The target is ACR from Methanocella: MAVLRKGDGTVVASEVEMADTLLKQTIGLMFRKSIPSGYAMIFDMRREQYISIHMMFVFFPIDLVYLDRNRRIIDIKRHLRPWIGVAAAKKPARYAIELPDGTVEACGLKESETLEW

The starting binder is a nanobody, numbered sequentially along its chain: QVQLQESGGGLVQPGSSLRLSCAASGFTFSDFYMHWVRQAPGKGPEWVSIIDPDGDSINYATSVKGRFSISRDNPSKTLYLQMNSLRPEDSAVYYCARIGNYEDDRNRYHMHAAYRGQGTQVTVSS

Structure prediction before any mutation:
């Protein structure tokens, strides 16, 4: 079972879902009633590229981090609004990680930190 | 701009059939997966069905398998949902949706991009 950690070993999420199918990558968190604390969904984009993530059919706010190919945080979006939120990465990203609202602050996630899973 | 317009809803008795239509414009309809989504009062939206761009690959939510049939006519840019053996629990606003990842003409990759119409009301009551 994968665990999402900061470089110092701090656990960010213990319930990690990899978006490893076309359906998971297109639907993401849509239609879910909620996600538990300690949850993460990780998207691997195959290559670094400019990404915009959309919140239509997502019923709760989330936090989102974008990472480069070295798994280093390059952009952080906090409190993406349900239904209407759109989050464009400011730099090319290889990974996107969707997290419960408030996770970025609770774990002290910052740009330039490396995450491990 | 993406536009989707649903029609064909109504008030019907249990066991009845209805056919929903969705007129699409503002995008190359034949390039995209299309979906039906529904929302009952006081509940979150529920995914109903998906059809691939050429109509060859189709899937349904377990709750509607065997009763509902999705189809598309790419020349007329129209998506359909044939609903048979309707039940009261099928009552909802039905939305035609384009849900999927795509790269726009500025080479930005859009994840979880979803567009829907205003919906058409289906009410099944005795």
């Amino acid at each position: 079972m994968a665990v999402l950690r900061k470089g110092d070993g701090t656990v960010v999420a213990s319930e990690v879902e990899m978006a490893d199918t076309l359906l998971k990558q297109t639907i993401g968190l849509m239609f879910r009633k909620s996600i538990p604390s300690g949850y993460a969904m990780i998207f691997d984009m195959r290559r670094e590229q400019y990404i915009s993530i959309h919140m239509m059919f997502v019923f709760f706010p989330i936090d989102l981090v974008y990472l480069d190919r070295n798994r280093r945080i390059i952009d952080i979006k906090r409190h993406l609004r349900p239904w209407i939120g759109v989050a464009a990465a400011k730099k090319p990203a290889r990974y996107a990680i969707e997290l419960p609202d408030g996770t970025v602050e609770a774990c002290g996630l910052k740009e330039s930190e490396t995450l491990e899973w | 701009q993406v536009q989707l317009q649903e029609s064909g809803g109504g008030l019907v008795q249990p066991g009845s059939s209805l056919r929903l239509s969705c007129a699409a414009s503002g995008f190359t309809f034949s390039d995209f997966y299309m979906h039906w989504v529904r929302q009952a009062p006081g509940k979150g939206p529920e995914w109903v069905s998906i059809i691939d761009p050429d109509g060859d690959s189709i899937n349904y939510a377990t709750s509607v398998k065997g009763r509902f049939s999705i189809s598309r006519d790419n020349p007329s840019k129209t998506l359909y949902l044939q609903m048979n053996s309707l039940r009261p629990e099928d009552s909802a606003v039905y939305y035609c949706a384009r849900i999927g990842n795509y790269e726009d003409d500025r080479n930005r990759y859009h994840m979880h991009a979803a567009y829907r119409g205003q919906g058409t009301q289906v009410t099944v009551s005795s």

All structures and binding effects here are model predictions, and experiments might show something different.

## Trial 1: Positions 100, 107 and 113

The binder's CDR3 loop takes three replacements: G to I at position 100, N to R at position 107 and A to G at position 113. Predicted affinity decreases sharply, so the starting design remains the current lead.

Originally, G100 and N107 only graze target T26 and Y50, respectively, while A113 rests against target H54. The variant cannot be placed reliably on the target, and no single replacement can be blamed.

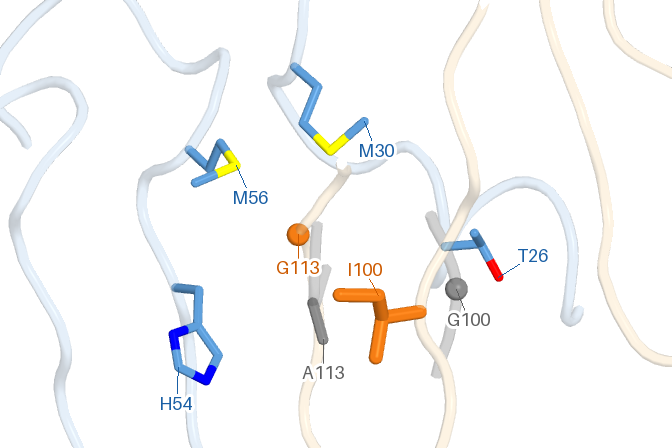
A to G at position 113 and G to I at position 100, with old side chains gray, new ones orange, and target T26, M30, H54 and M56 blue. These views use one predicted model apiece and draw its polar contacts as dashes; the text counts only contacts that most of the models share.

## Trial 2: Position 99

Changing I to Y at position 99 in CDR3 is expected to reduce affinity greatly. I99 sits against a hydrophobic patch formed by target M30, F31 and F57. Tyrosine may be too bulky or too polar for that space, although there is no dependable bound structure to check this against. The current lead keeps isoleucine.

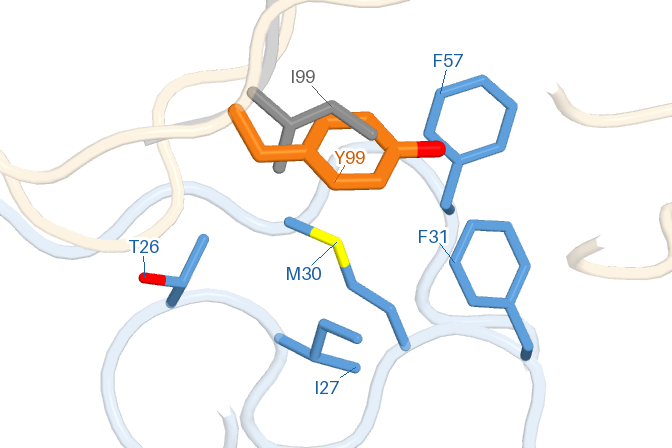
I to Y at position 99, beside target M30, F31 and F57.

## Trial 3: Positions 33, 108 and 113

This trial combines Y to R at position 33 in CDR1 with R to D at position 108 and A to P at position 113 in CDR3. Predicted affinity decreases steeply, and all three are dropped.

In the current lead, Y33 touches target L22 and A113 touches target H54. R108 lies against target Y50 and S52 and hydrogen-bonds to the backbone of I51. The altered charges or proline's backbone restriction could each be disruptive, but the variant yields no trustworthy complex to help separate them.

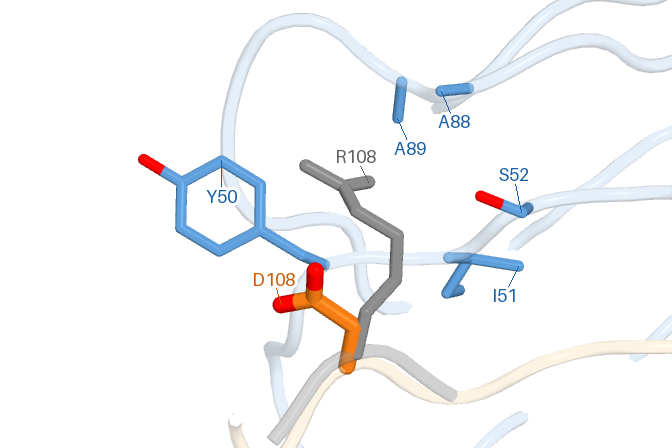
R to D at position 108, near target Y50, I51 and S52.

## Trial 4: Positions 33, 112 and 114

Together, Y to H at position 33, H to A at position 112 and A to V at position 114 are expected to reduce affinity. None is kept.

Binder H33 still meets target L22, and V114 adds target M30 to alanine's contacts with M56 and F57. The conspicuous loss is at position 112. Histidine touches target F43 and hydrogen-bonds to E98 and the backbone of Q25 and T26, whereas alanine hardly reaches the surface. That is a plausible cause, though this trial does not isolate it.

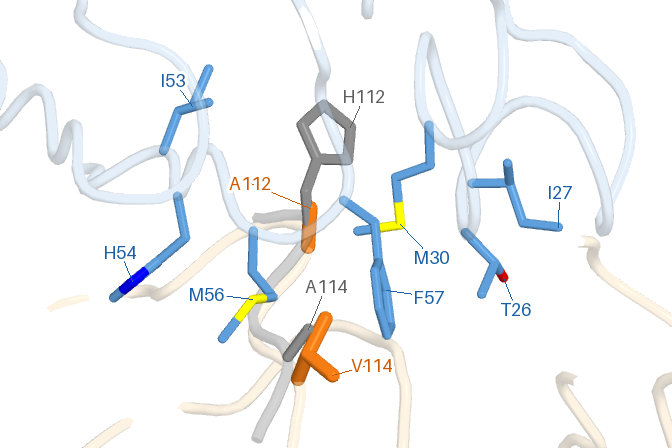
H to A at position 112 and A to V at position 114, with target T26, M30, H54, M56 and F57.

## Trial 5: Position 109

With Y to T at position 109 in CDR3, predicted affinity increases, and the variant becomes the current lead.

Both residues form backbone-to-backbone hydrogen bonds with target Y50 and S52, much as neighboring beta strands do. Tyrosine simply leans on target Q49, while threonine hydrogen-bonds to it. This bond and threonine's preference for an extended backbone may explain the gain. Elsewhere, binder H35 picks up target I27, while N101 and H112 lose hydrogen bonds to the backbone of target Q25 and T26, respectively.

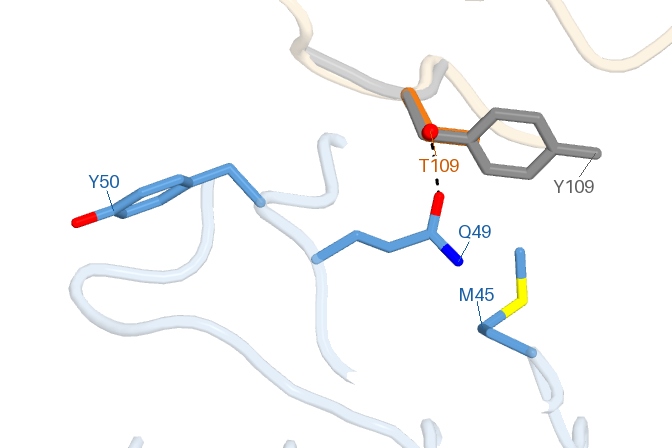
Y to T at position 109, beside target M45, Q49 and Y50.

## Trial 6: Position 112

A replacement of H to Y at position 112 decreases predicted affinity, so histidine stays. Tyrosine spreads across target T26, I27, G28, M30, F43 and I53, but lacks histidine's hydrogen bonds to target E98 and the Q25 backbone. Alanine also gives up those bonds in trial 4, which suggests that well-placed polar atoms matter more here than broad contact.

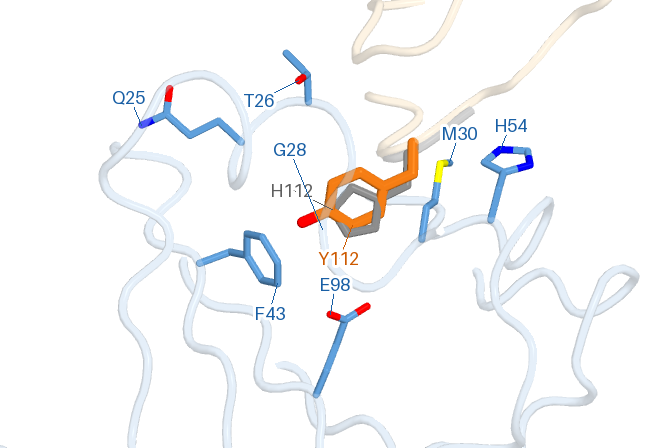
H to Y at position 112, among target Q25, T26, F43 and E98.

## Trial 7: Position 50

In CDR2, I to Y at position 50 leaves predicted affinity about the same. The ring settles against target L23, which isoleucine only brushes. Meanwhile, binder H112 regains its bond to the target T26 backbone but loses G28, and binder A113 loses its contact with target H54. These changes may offset one another, and the current lead retains isoleucine.

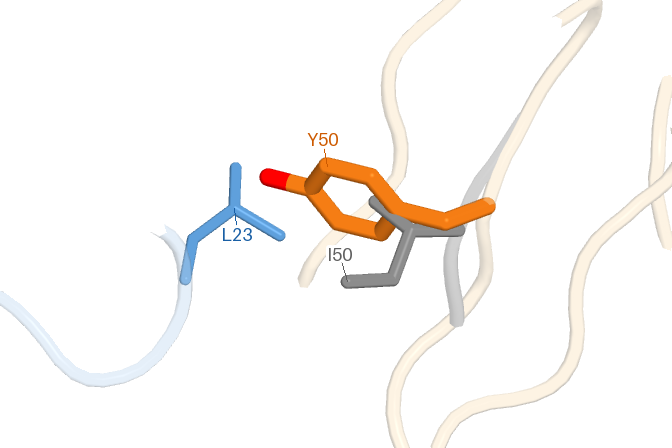
I to Y at binder position 50, next to target L23.

## Trial 8: Position 113

Going from A to L at position 113 has little effect on predicted affinity and is not carried forward. Leucine touches target H54 as alanine does and finds no additional partner, while binder H112 slips away from target G28. The site appears to have room for a larger side chain without rewarding it.

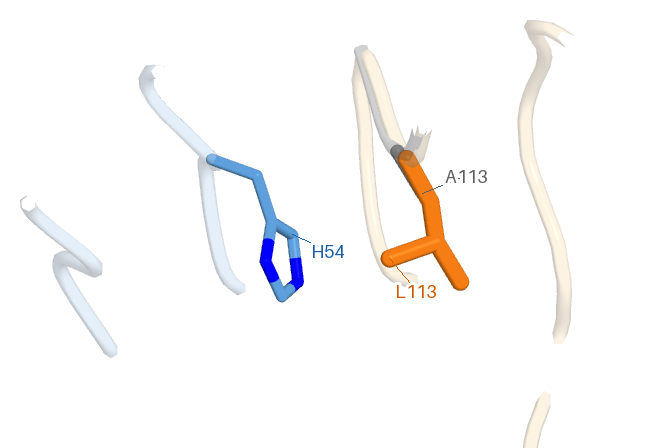
A to L at position 113, next to target H54.

## Trial 9: Position 33

The CDR1 replacement Y to I at position 33 is expected to enhance affinity, and it joins the current lead.

Isoleucine keeps tyrosine's contact with target L22 and adds T26, about one helical turn away. Binder I50 now reaches L22 too. A compact, branched hydrophobic group seems to fit this helical surface better than a flat ring. The gain comes despite lost contacts between binder H35, V37 and H112 and target I27, F57 and G28, respectively.

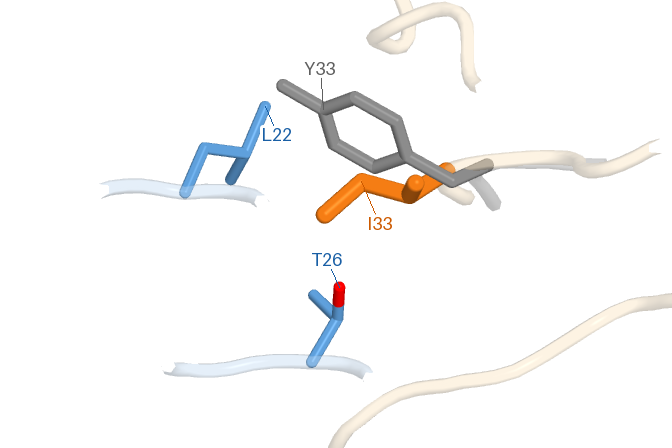
Y to I at position 33, with target L22 and T26.

## Trial 10: Position 35

Nearby in CDR1 comes H to F at position 35. Predicted affinity decreases, and the replacement is set aside.

Phenylalanine presses against target T26 and I27, which histidine only skims, and binder V37 and I99 also gain contacts. However, binder P45, W47 and I50 lose target F31, L23 and L22, respectively. The larger ring may shift how the nanobody sits, improving its own packing at its neighbors' expense.

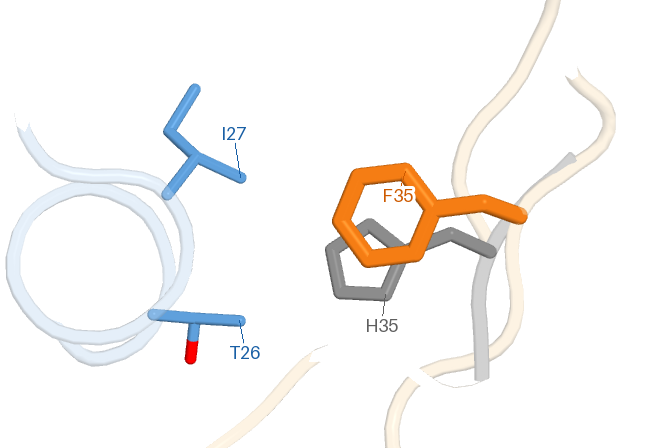
H to F at position 35, beside target T26 and I27.

## Trial 11: Positions 57, 101 and 107

Three replacements arrive together: S to T at position 57, N to S at position 101 and N to G at position 107. Predicted affinity increases, and all three enter the current lead.

In CDR2, threonine's extra methyl group may be what turns a glancing contact with target L22 into real packing. The two CDR3 asparagines make only marginal contacts, and their successors make no lasting ones. Even so, binder T109, H110 and H112 gain contacts with target I51, S52 and T26, respectively. Smaller residues may let the loop settle closer, but the credit belongs to the set.

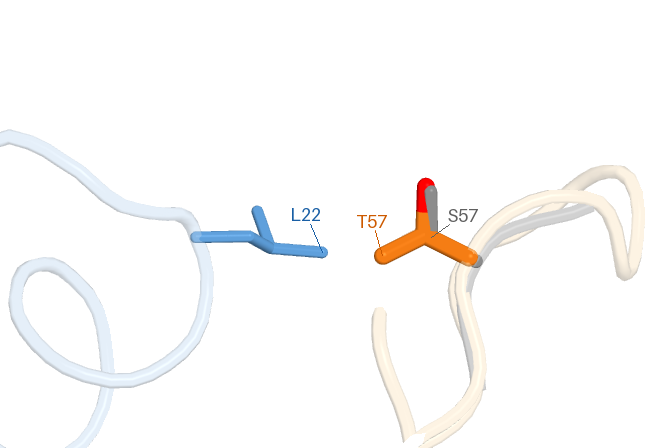
S to T at position 57, next to target L22.

## Trial 12: Position 108

After R to V at position 108, predicted affinity is essentially unchanged. Valine preserves the contact with target Y50 but gives up arginine's hydrogen bonds to target S52 and the backbone of I51 and A89. Those bonds apparently add little net benefit, perhaps because water can satisfy the same groups. Arginine stays in the current lead.

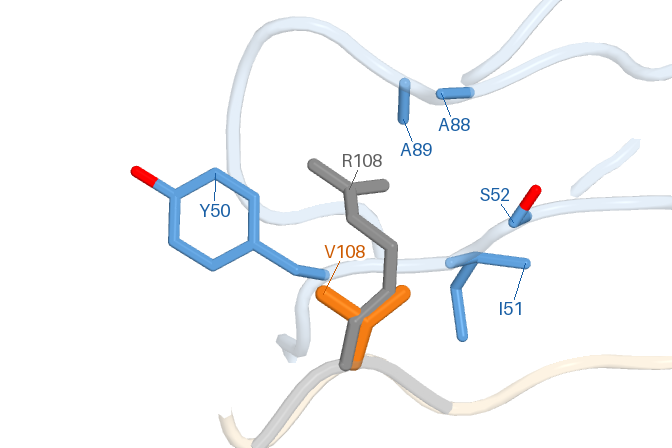
R to V at position 108, with target Y50, I51, S52 and A89.

## Trial 13: Position 50

Changing I to P at position 50 brings a large decrease in predicted affinity and is not adopted. Isoleucine now spans target L22 and L23, while proline reaches only L23. Binder P45, T57 and H112 also lose contacts, although V37 and I58 gain some. Since tyrosine is tolerated here in trial 7, the likely trouble is proline's constrained backbone and missing amide hydrogen, which could distort the strand at the start of CDR2.

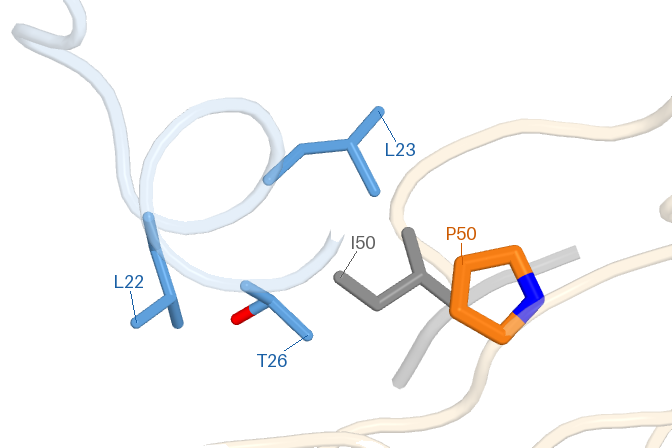
I to P at binder position 50, near target L22, L23 and T26.

## Trial 14: Positions 99, 108 and 109

The combination of I to N at position 99, R to Y at position 108 and T to Y at position 109 is expected to reduce affinity severely. The current lead stands.

No reliable bound arrangement emerges, so only the old contacts offer clues. Asparagine puts a polar group where I99 meets target M30 and F57, Y108 replaces an arginine lying against target Y50, and Y109 undoes the favorable replacement of trial 5. Their individual shares are unresolved.

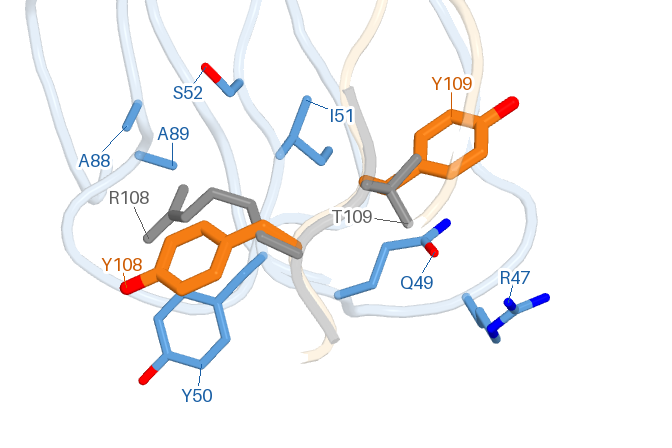
T to Y at position 109 and R to Y at position 108, with target Q49, Y50, I51 and S52.

## Trial 15: Position 111

With M to P at position 111 in CDR3, predicted affinity decreases greatly, and methionine is retained.

M111 does two jobs: its side chain nestles among target F43, M45, I51 and I53, and its backbone pairs with that of target S52 and H54. Proline can neither reach as far nor donate a backbone hydrogen bond. Both jobs probably suffer, though the variant has no convincing modelled complex to confirm it.

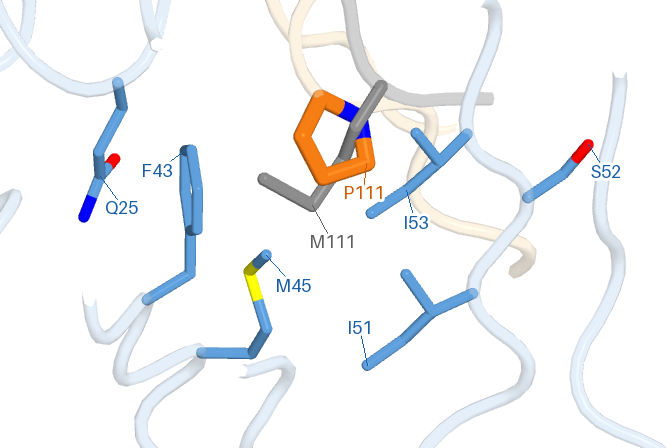
M to P at position 111, among target F43, M45, I51, S52 and I53.

## Trial 16: Position 110

Next is H to Y at position 110, which is expected to reduce affinity markedly. The current lead keeps histidine.

H110 touches target S52 and H54 and hydrogen-bonds to the latter, whereas tyrosine retains only the S52 contact. Binder R108 also loses its hydrogen bonds. Because those seem dispensable in trial 12, losing the interaction with target H54 is the likelier cause.

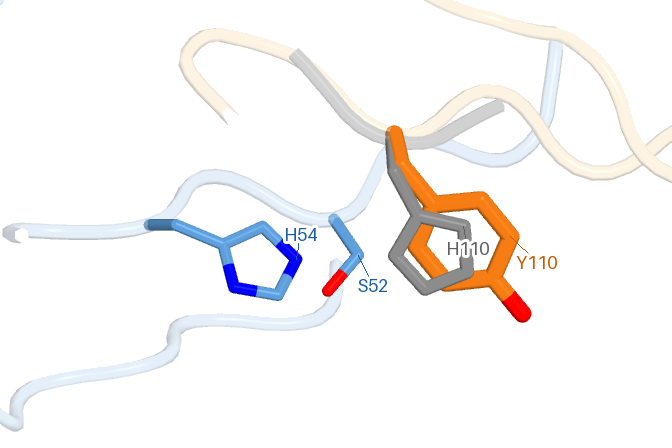
H to Y at position 110, beside target S52 and H54.

## Trial 17: Positions 33, 108 and 109

This trial joins I to Y at position 33, R to S at position 108 and T to H at position 109. A large decrease in predicted affinity follows, and none is carried forward.

Binder Y33 loses target T26, as does H112. S108 makes none of arginine's hydrogen bonds and scarcely reaches target Y50. H109 keeps the backbone pairing but loses the hydrogen bond to target Q49 and the contact with I51. These losses may add up, and none can be singled out.

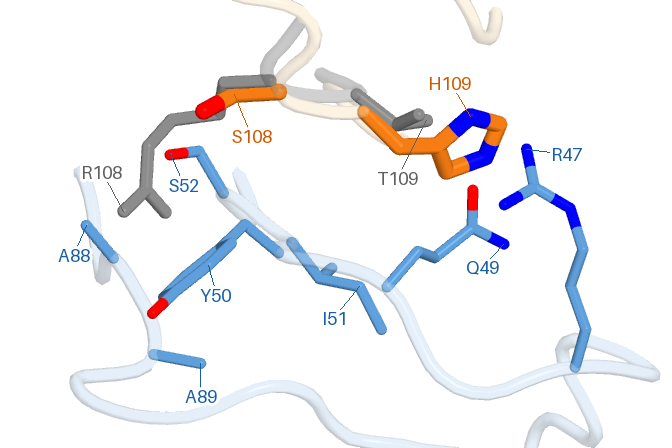
T to H at position 109 and R to S at position 108, with target Q49, Y50, I51 and S52.

## Trial 18: Position 108

On its own, R to Y at position 108 leaves predicted affinity about level, so arginine remains. Tyrosine lies against target Y50, I51 and A88 and keeps the hydrogen bond to the A89 backbone, while those to I51 and S52 disappear. Arginine, valine and tyrosine all cover target Y50, which may be the main requirement here. This tolerance also points toward the other two replacements as the problem in trial 14.

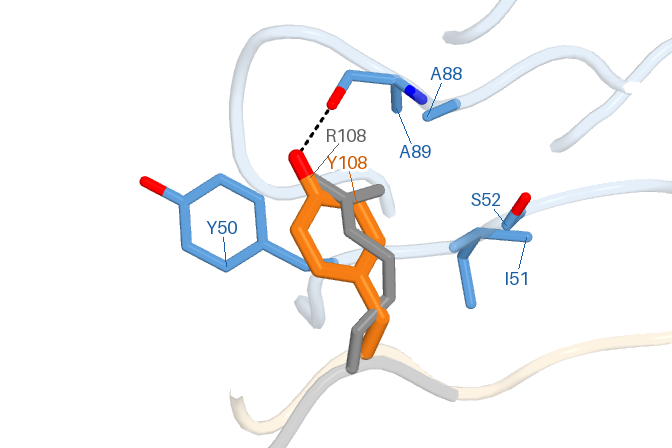
R to Y at position 108, with target Y50, I51, A88 and A89.

## The final design

The best design overall is the current lead established in trial 11: QVQLQESGGGLVQPGSSLRLSCAASGFTFSDFIMHWVRQAPGKGPEWVSIIDPDGDTINYATSVKGRFSISRDNPSKTLYLQMNSLRPEDSAVYYCARIGSYEDDRGRTHMHAAYRGQGTQVTVSS

It carries Y to I at position 33, S to T at position 57, N to S at position 101, N to G at position 107 and Y to T at position 109. Its predicted affinity is far higher than that of the start, and its interface is modelled with confidence.

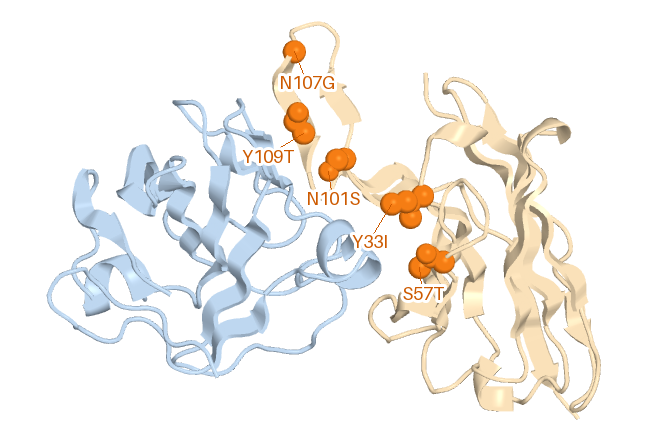
The final complex, with the target pale blue, the binder pale orange and the side chains that differ from the start as orange spheres.

## What this target wants from a binder

The predictions favor an extended CDR3 whose backbone, at positions 109 and 111, pairs with target Y50, S52 and H54. Along it, they favor a small, branched, hydrogen-bonding threonine at 109, a long hydrophobic methionine at 111, and histidines making polar contacts at 110 and 112. Position 108 accepts varied side chains that cover target Y50, and position 113 accepts alanine or leucine.

The rest of the modelled interface is largely hydrophobic. Branched side chains at binder positions 33, 50 and 57 gather around target L22. Binder I99 and A114, with framework residues V37, P45 and W47, cover the patch around target M30, F31 and F57.

The predictions argue against proline at binder positions 50 and 111, tyrosine at 99, 110 and 112, and phenylalanine at 35. Extra bulk appears to be a poor trade when it displaces a histidine's hydrogen bonds or loosens neighboring contacts.